The surface that the binder covers is a helical face of an HPF/RaiA family ribosome-associated protein from Xanthomonadales, together with the neighbouring strands and loops. The binder is an antibody Fv with a heavy chain (HC) and a light chain (LC).

Target sequence: MHVGIVGRGIALTQAINAYVQRKIAGALARHRNVLESVRMRLGDLNGPKGGRDKHCVLEVRARSLRPIVVREQHADLYAAIDRAAVRMDASLTRQRERRRSLRLRSIGVGRAD

Starting design: VH: QVQLQESGAELVRPGASVKLSCKASGYTSTNYIMNWVKQRPGQGLEWIGNINTNNDEINYNQKFKDKATLTVDKSSNTAYIQLSSPTSEDSAVYYCTRLQLFGMYWGQGTTLTVSA VL: DIQLTQSPALMSASPGEKVTMTCSASSSVYALYWYQQKPRSSPKPWIYLASNLESGVPARFSGSGSGTSYSLTISSMEAEDAATYYCQQNYGNSWTFGGGTKLELK

Numbering is sequential along each chain, and residues without an HC or LC label belong to the target. All structures and binding outcomes described here are computed predictions, not measurements.

At the outset, HC Leu101 and HC Phe102 of CDR-H3 lie against the target around Ala25, while CDR-L3 meets it from Thr13 to Ala15. Each round mutates the incumbent, the best design so far.

Round 1 tests LC Ser55Arg. Introduced into the incumbent, it produces no net change in predicted binding. The serine, in CDR-L2, has no steady contact with the target, and the arginine only brings a positive charge near the similarly charged Arg32. Any repulsion appears to cost little, and the serine stays.

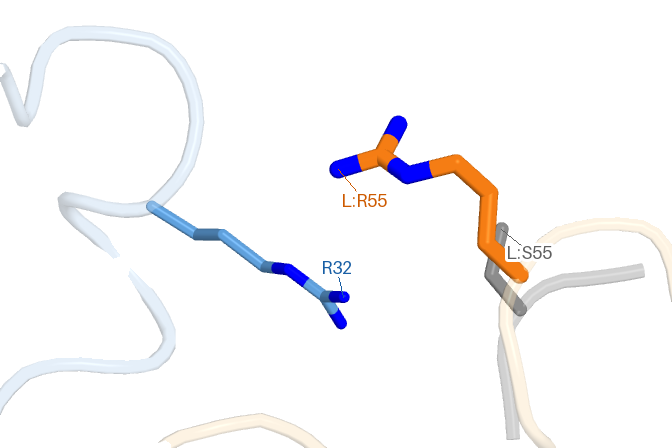
LC Ser55Arg is shown with the old side chain in gray, the new one in orange and target Arg32 in blue. In every panel, a dashed line is a polar contact in that particular model; only those that persist from model to model count as bonds in the text.

Round 2 combines HC Asn52Asp and LC Leu49Val. The variant's computed affinity declines relative to the incumbent. HC Asn52, in CDR-H2, hydrogen-bonds to the backbone of Leu12, and LC Leu49, in CDR-L2, rests on Gln21 and Arg22. Aspartate lacks the amide's hydrogen-bond donor and valine has a shorter reach, so either might be responsible, but the variant cannot be placed reliably on the target. Neither mutation is kept.

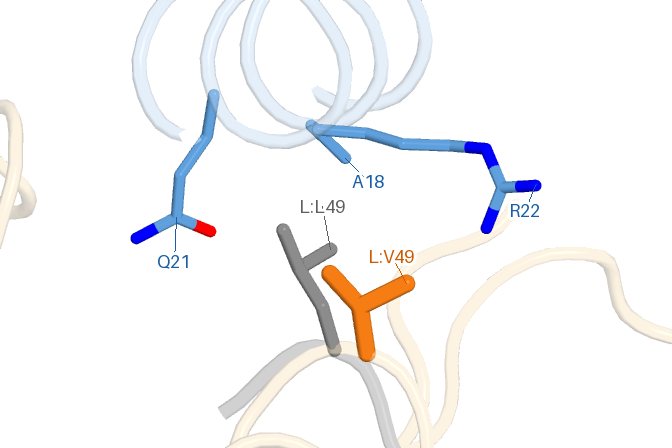
LC Leu49Val is shown near target Ala18, Gln21 and Arg22, with the variant laid onto the incumbent's pose.

Round 3 checks HC Phe102Trp, which looks like a large upgrade in predicted binding. The phenylalanine lies among Met1, Ala25, Leu28, Ala29, Arg32 and Leu35, and tryptophan touches the same residues apart from Leu28. Its broader ring plausibly covers this mostly nonpolar patch more fully.

The whole binder also shifts, so the gain may not be purely local. HC Asn50 acquires a hydrogen bond to Gln14, HC Leu101 meets Gln21, and HC Leu99 trades Asn17 for Arg22. HC Asn31 leaves Val6, and HC Asn52 gives up its bond to Leu12. This variant becomes the incumbent.

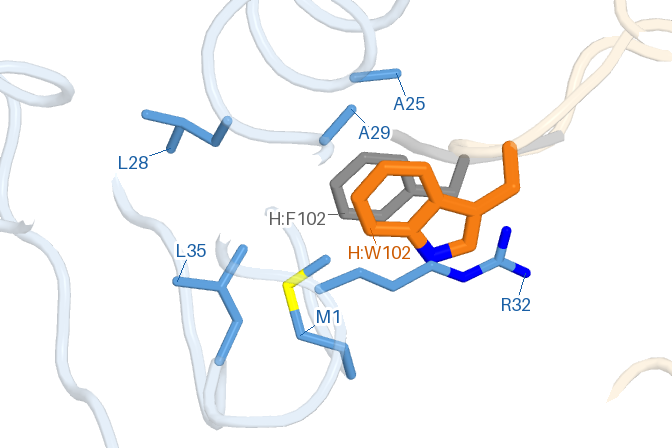
HC Phe102Trp is shown with target Met1, Ala25, Leu28, Ala29, Arg32 and Leu35.

Round 4 tests LC Tyr48Phe. Should it be adopted, the target is expected to be held about equally tightly. This framework tyrosine lies against Arg22, and phenylalanine preserves that contact while also touching Gly26. The hydroxyl therefore seems dispensable, but the incumbent is unchanged.

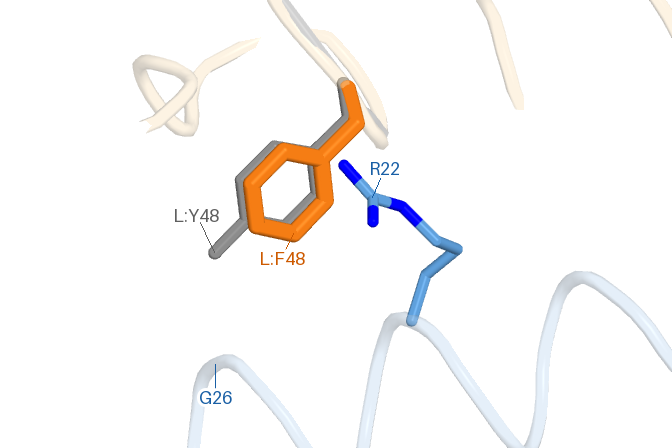
LC Tyr48Phe is shown beside target Arg22 and Gly26.

Round 5 tests HC Trp102Glu. Once it is made, the binder is predicted to grip the target far more loosely than the incumbent does. No dependable arrangement of the complex emerges. The likely cause is that a small, charged side chain cannot replace a broad ring against Met1, Ala25, Ala29 and Leu35. Tryptophan is retained.

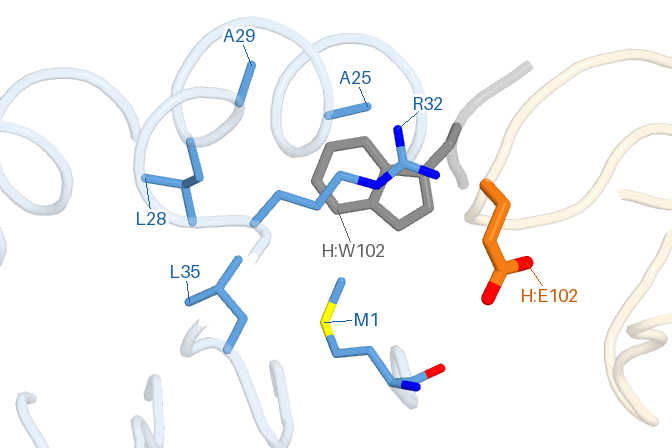
HC Trp102Glu is overlaid on the incumbent's pose among target Met1, Ala25, Leu28, Ala29, Arg32 and Leu35.

In round 6, HC Asn50Pro is introduced into the incumbent and produces a loss in predicted binding. The CDR-H2 asparagine hydrogen-bonds to Gln14, whereas proline can only rest against it. LC Gly92 also loses its backbone bonds to Thr13 and Gln14, and LC Asn90 leaves Ala15. A new contact between LC Tyr91 and Tyr78 apparently fails to compensate, and the mutation is dropped.

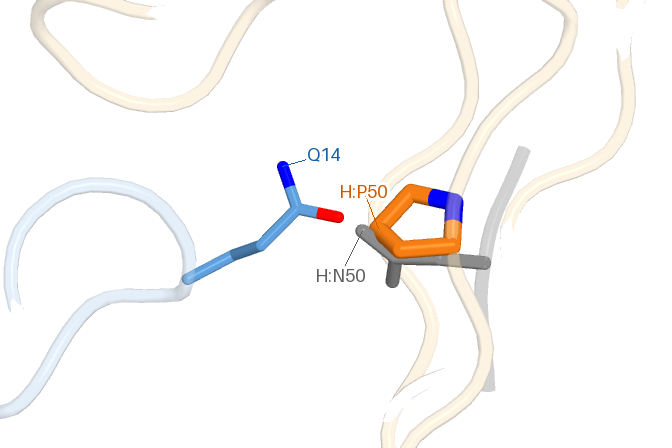
HC Asn50Pro is shown next to target Gln14.

Round 7 tests HC Asn50Gln, and the variant's modelled affinity falls below the incumbent's. Glutamine keeps the amide but carries it one carbon farther out, and it touches Gln14 without a hydrogen bond. Gln14 also loses its bond from HC Asn35 and its packing with LC Trp95. Geometry thus seems to matter here as well as polarity, and asparagine stays.

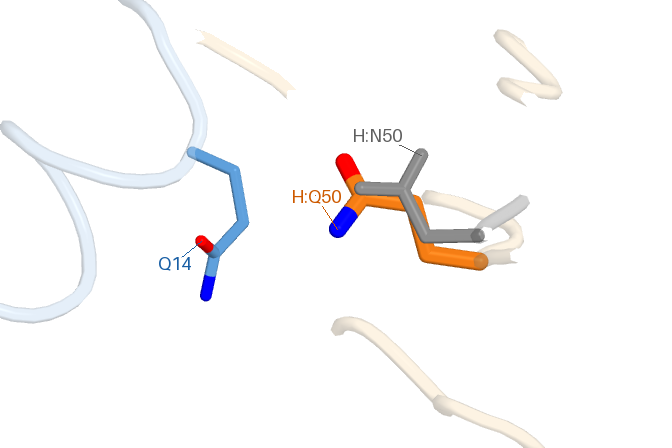
HC Asn50Gln is shown next to target Gln14.

Round 8 checks LC Tyr48Trp, which looks like a downgrade in predicted binding. Like phenylalanine, tryptophan touches Arg22 and Gly26. However, LC Tyr30 loses its hydrogen bond and packing with Asp76, and LC Leu49 parts from Lys23, although LC Trp95 gains a bond to Gln14. The bulkier ring may nudge nearby parts of the light chain out of position. It is not carried forward.

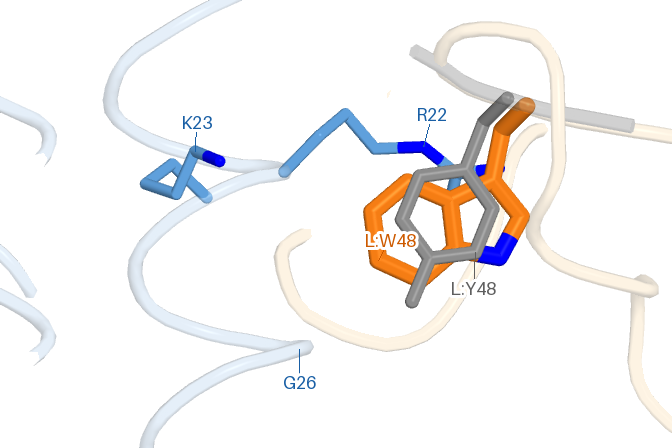
LC Tyr48Trp is shown with target Arg22, Lys23 and Gly26.

Round 9 pairs LC Tyr30Arg with LC Ser94Thr. Should both be adopted, the target is expected to be held more tightly. In CDR-L1, arginine replaces the tyrosine's hydrogen bond to Asp76 with a salt bridge and still lies against Tyr78. In CDR-L3, the serine only grazes Gln14, and threonine makes no lasting contact. Meanwhile Gln14 loses its bonds from HC Asn35 and HC Asn50 and its packing with LC Trp95. The charge pair is a plausible source of the gain, but the round does not separate the mutations. Both enter the incumbent.

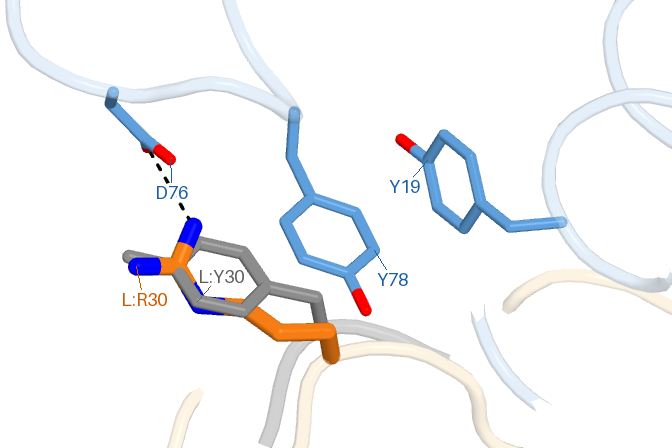
LC Tyr30Arg is shown with target Tyr19, Asp76 and Tyr78.

Round 10 tests LC Asn93Ser. Once it is made, the binder is predicted to grip the target more loosely. The CDR-L3 asparagine sits against Thr13 and Gln14 and hydrogen-bonds to the Gln14 backbone. Serine merely brushes these residues, probably because it is too short to do the same job. Asparagine remains.

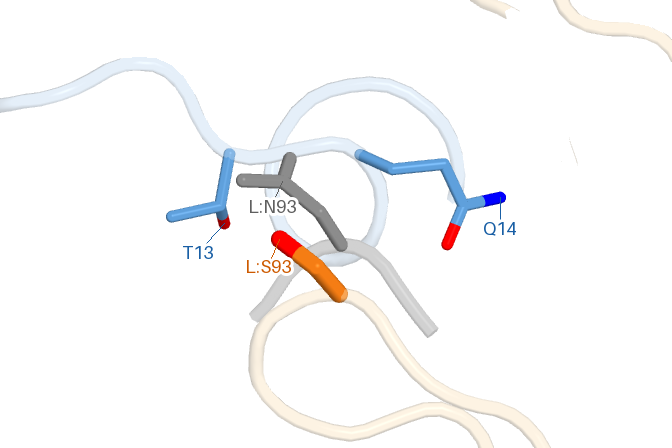
LC Asn93Ser is shown beside target Thr13 and Gln14.

In round 11, HC Tyr27Phe and LC Tyr48Lys are introduced together and produce a large loss in predicted binding. In the incumbent, HC Tyr27 of CDR-H1 has no stable contact with the target, while LC Tyr48 lies against Arg22. Lysine would put a like charge beside that arginine, which makes it the likelier culprit. With paired mutations and no trustworthy model of the complex, this remains a conjecture. Both are discarded.

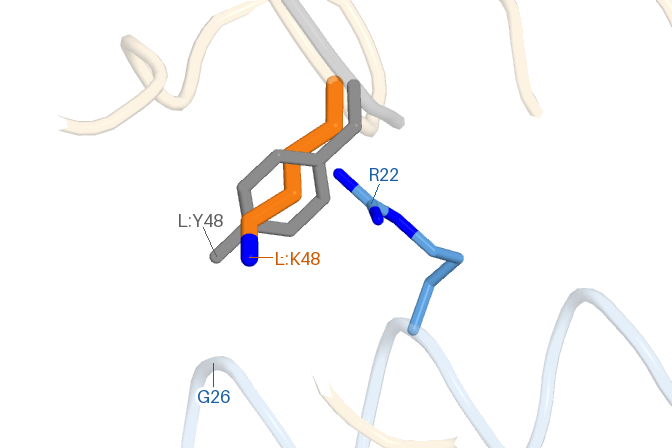
LC Tyr48Lys is superimposed on the incumbent's pose near target Arg22 and Gly26.

Round 12 combines LC Tyr33Leu and LC Tyr48Leu. The variant's computed affinity declines steeply relative to the incumbent. LC Tyr33, in CDR-L1, skims Ala18 and Arg22, and its replacement has no steady contact. LC Leu48 still meets Arg22, but LC Leu49 loses Lys23. The heavy chain actually gains hydrogen bonds to Gln14 and Gln21, so the contacts do not explain the size of the decline. One or both rings may help to support the binding surface, and both tyrosines stay.

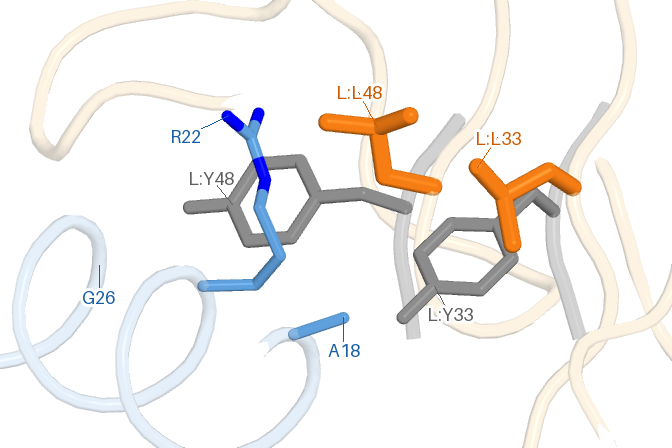
LC Tyr33Leu and LC Tyr48Leu are shown with target Ala18, Arg22 and Gly26.

Round 13 checks HC Trp102Glu in the current incumbent, where it looks like a severe downgrade in predicted binding. This time the glutamate can be placed, and it forms a salt bridge with Arg32. Gone, however, is the tryptophan's packing across Met1, Ala25, Leu28, Ala29 and Leu35, and the adjacent HC Leu101 lets go of Val3, Gln21 and Ala25. A charge pair apparently cannot repay the loss of so much nonpolar contact. The mutation is rejected.

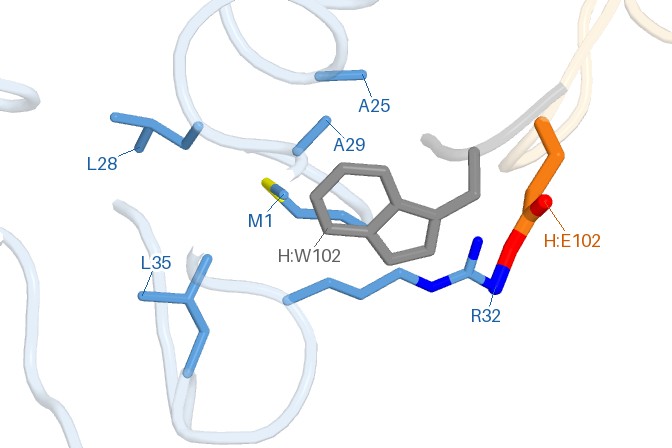
HC Trp102Glu is shown with target Met1, Ala25, Leu28, Ala29, Arg32 and Leu35.

Round 14 tests LC Trp95Ile. Should it be adopted, the target is expected to be held about as tightly as before. The CDR-L3 tryptophan now hardly reaches Gln14, whereas isoleucine settles against it. HC Asn35 regains its bond to Gln14, LC Arg30 meets Tyr19, and HC Leu101 gains a backbone bond to Gln21 while leaving Met1. The added contacts bring no clear benefit, and the incumbent stands.

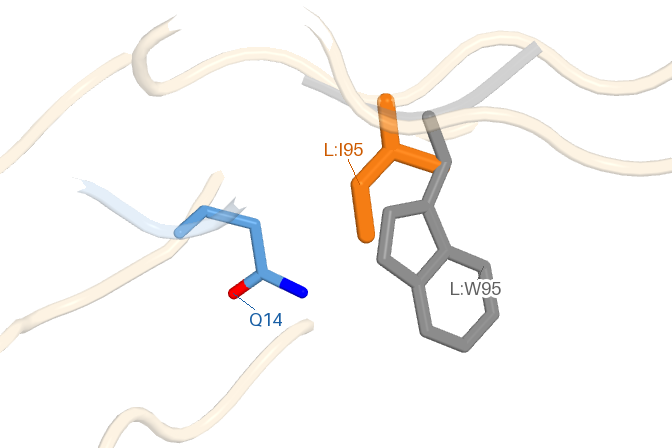
LC Trp95Ile is shown next to target Gln14.

Round 15 tests LC Arg30Leu. Once it is made, the binder's predicted grip is looser than the incumbent's. Leucine keeps the contact with Tyr78 but cannot pair with Asp76, and LC Leu49 slips from Lys23. Since both tyrosine and arginine offer Asp76 a polar partner, the result suggests that packing alone serves this site less well. Arginine is kept.

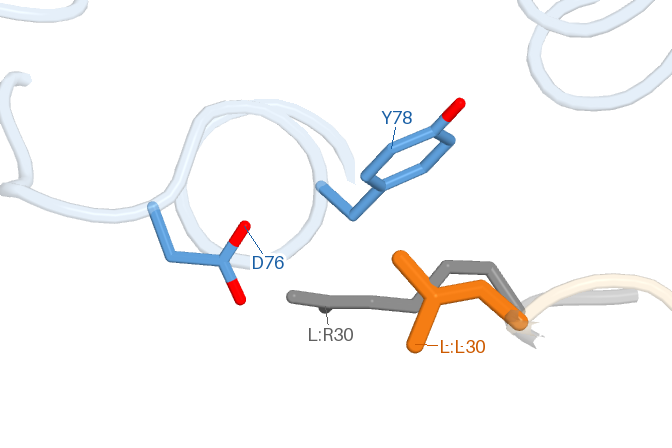
LC Arg30Leu is shown beside target Asp76 and Tyr78.

In round 16, HC Leu101Phe is introduced into the incumbent and produces a gain in predicted binding. Leucine touches Met1, Val3, Gln21 and Ala25. Phenylalanine keeps these contacts, extends to Ile24, Val38 and Met40, and bonds through its backbone to Gln21. The larger ring seems to fill the nonpolar space between helix and strands more completely. Gln14 also recovers its bonds from HC Asn35 and HC Asn50 and its packing with LC Trp95. The mutation is adopted.

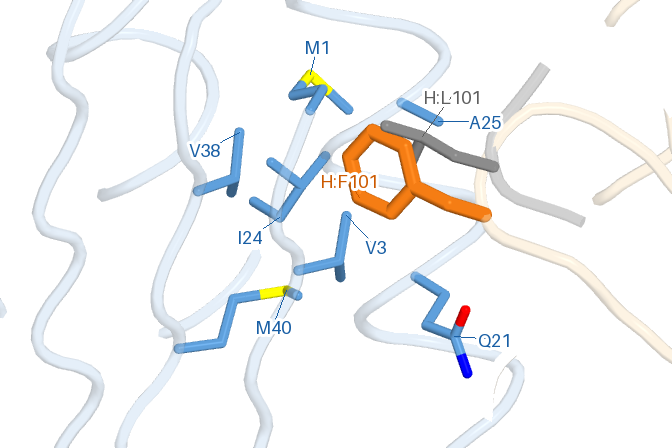
HC Leu101Phe is shown among target Met1, Val3, Gln21, Ile24, Ala25, Val38 and Met40.

The best design overall carries HC Leu101Phe, HC Phe102Trp, LC Tyr30Arg and LC Ser94Thr. It is predicted to bind far better than the starting design, and its interface is modelled with confidence.

Final design: VH: QVQLQESGAELVRPGASVKLSCKASGYTSTNYIMNWVKQRPGQGLEWIGNINTNNDEINYNQKFKDKATLTVDKSSNTAYIQLSSPTSEDSAVYYCTRLQFWGMYWGQGTTLTVSA VL: DIQLTQSPALMSASPGEKVTMTCSASSSVRALYWYQQKPRSSPKPWIYLASNLESGVPARFSGSGSGTSYSLTISSMEAEDAATYYCQQNYGNTWTFGGGTKLELK

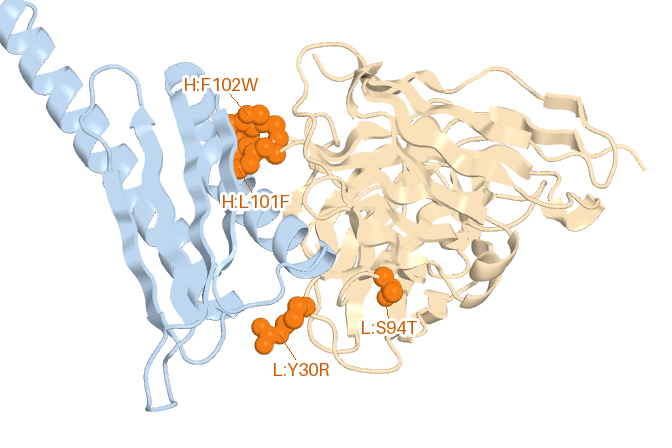
The final complex is shown with the target in pale blue, the binder in pale orange and the side chains that differ from the start as orange spheres.

Against this target, the predictions favor above all large aromatic side chains in CDR-H3: phenylalanine at HC 101, reaching toward Val3, Ile24, Val38 and Met40, and tryptophan at HC 102, covering the patch around Ala25, Ala29 and Leu35. At LC 30 they favor arginine over leucine, probably because it pairs with Asp76 while resting on Tyr78. Around Gln14, they prefer asparagine at HC 50 and LC 93, where the amide appears to have a suitable reach. Beside Arg22, a single aromatic ring suits LC 48, with or without its hydroxyl.

The clearest thing to avoid is glutamate at HC 102, even with Arg32 available as a partner. The predictions also disfavor tryptophan at LC 48, proline or glutamine at HC 50, serine at LC 93, and the paired mutations that remove the ring from LC 48 or shorten LC Leu49, although the blame within those pairs is unresolved.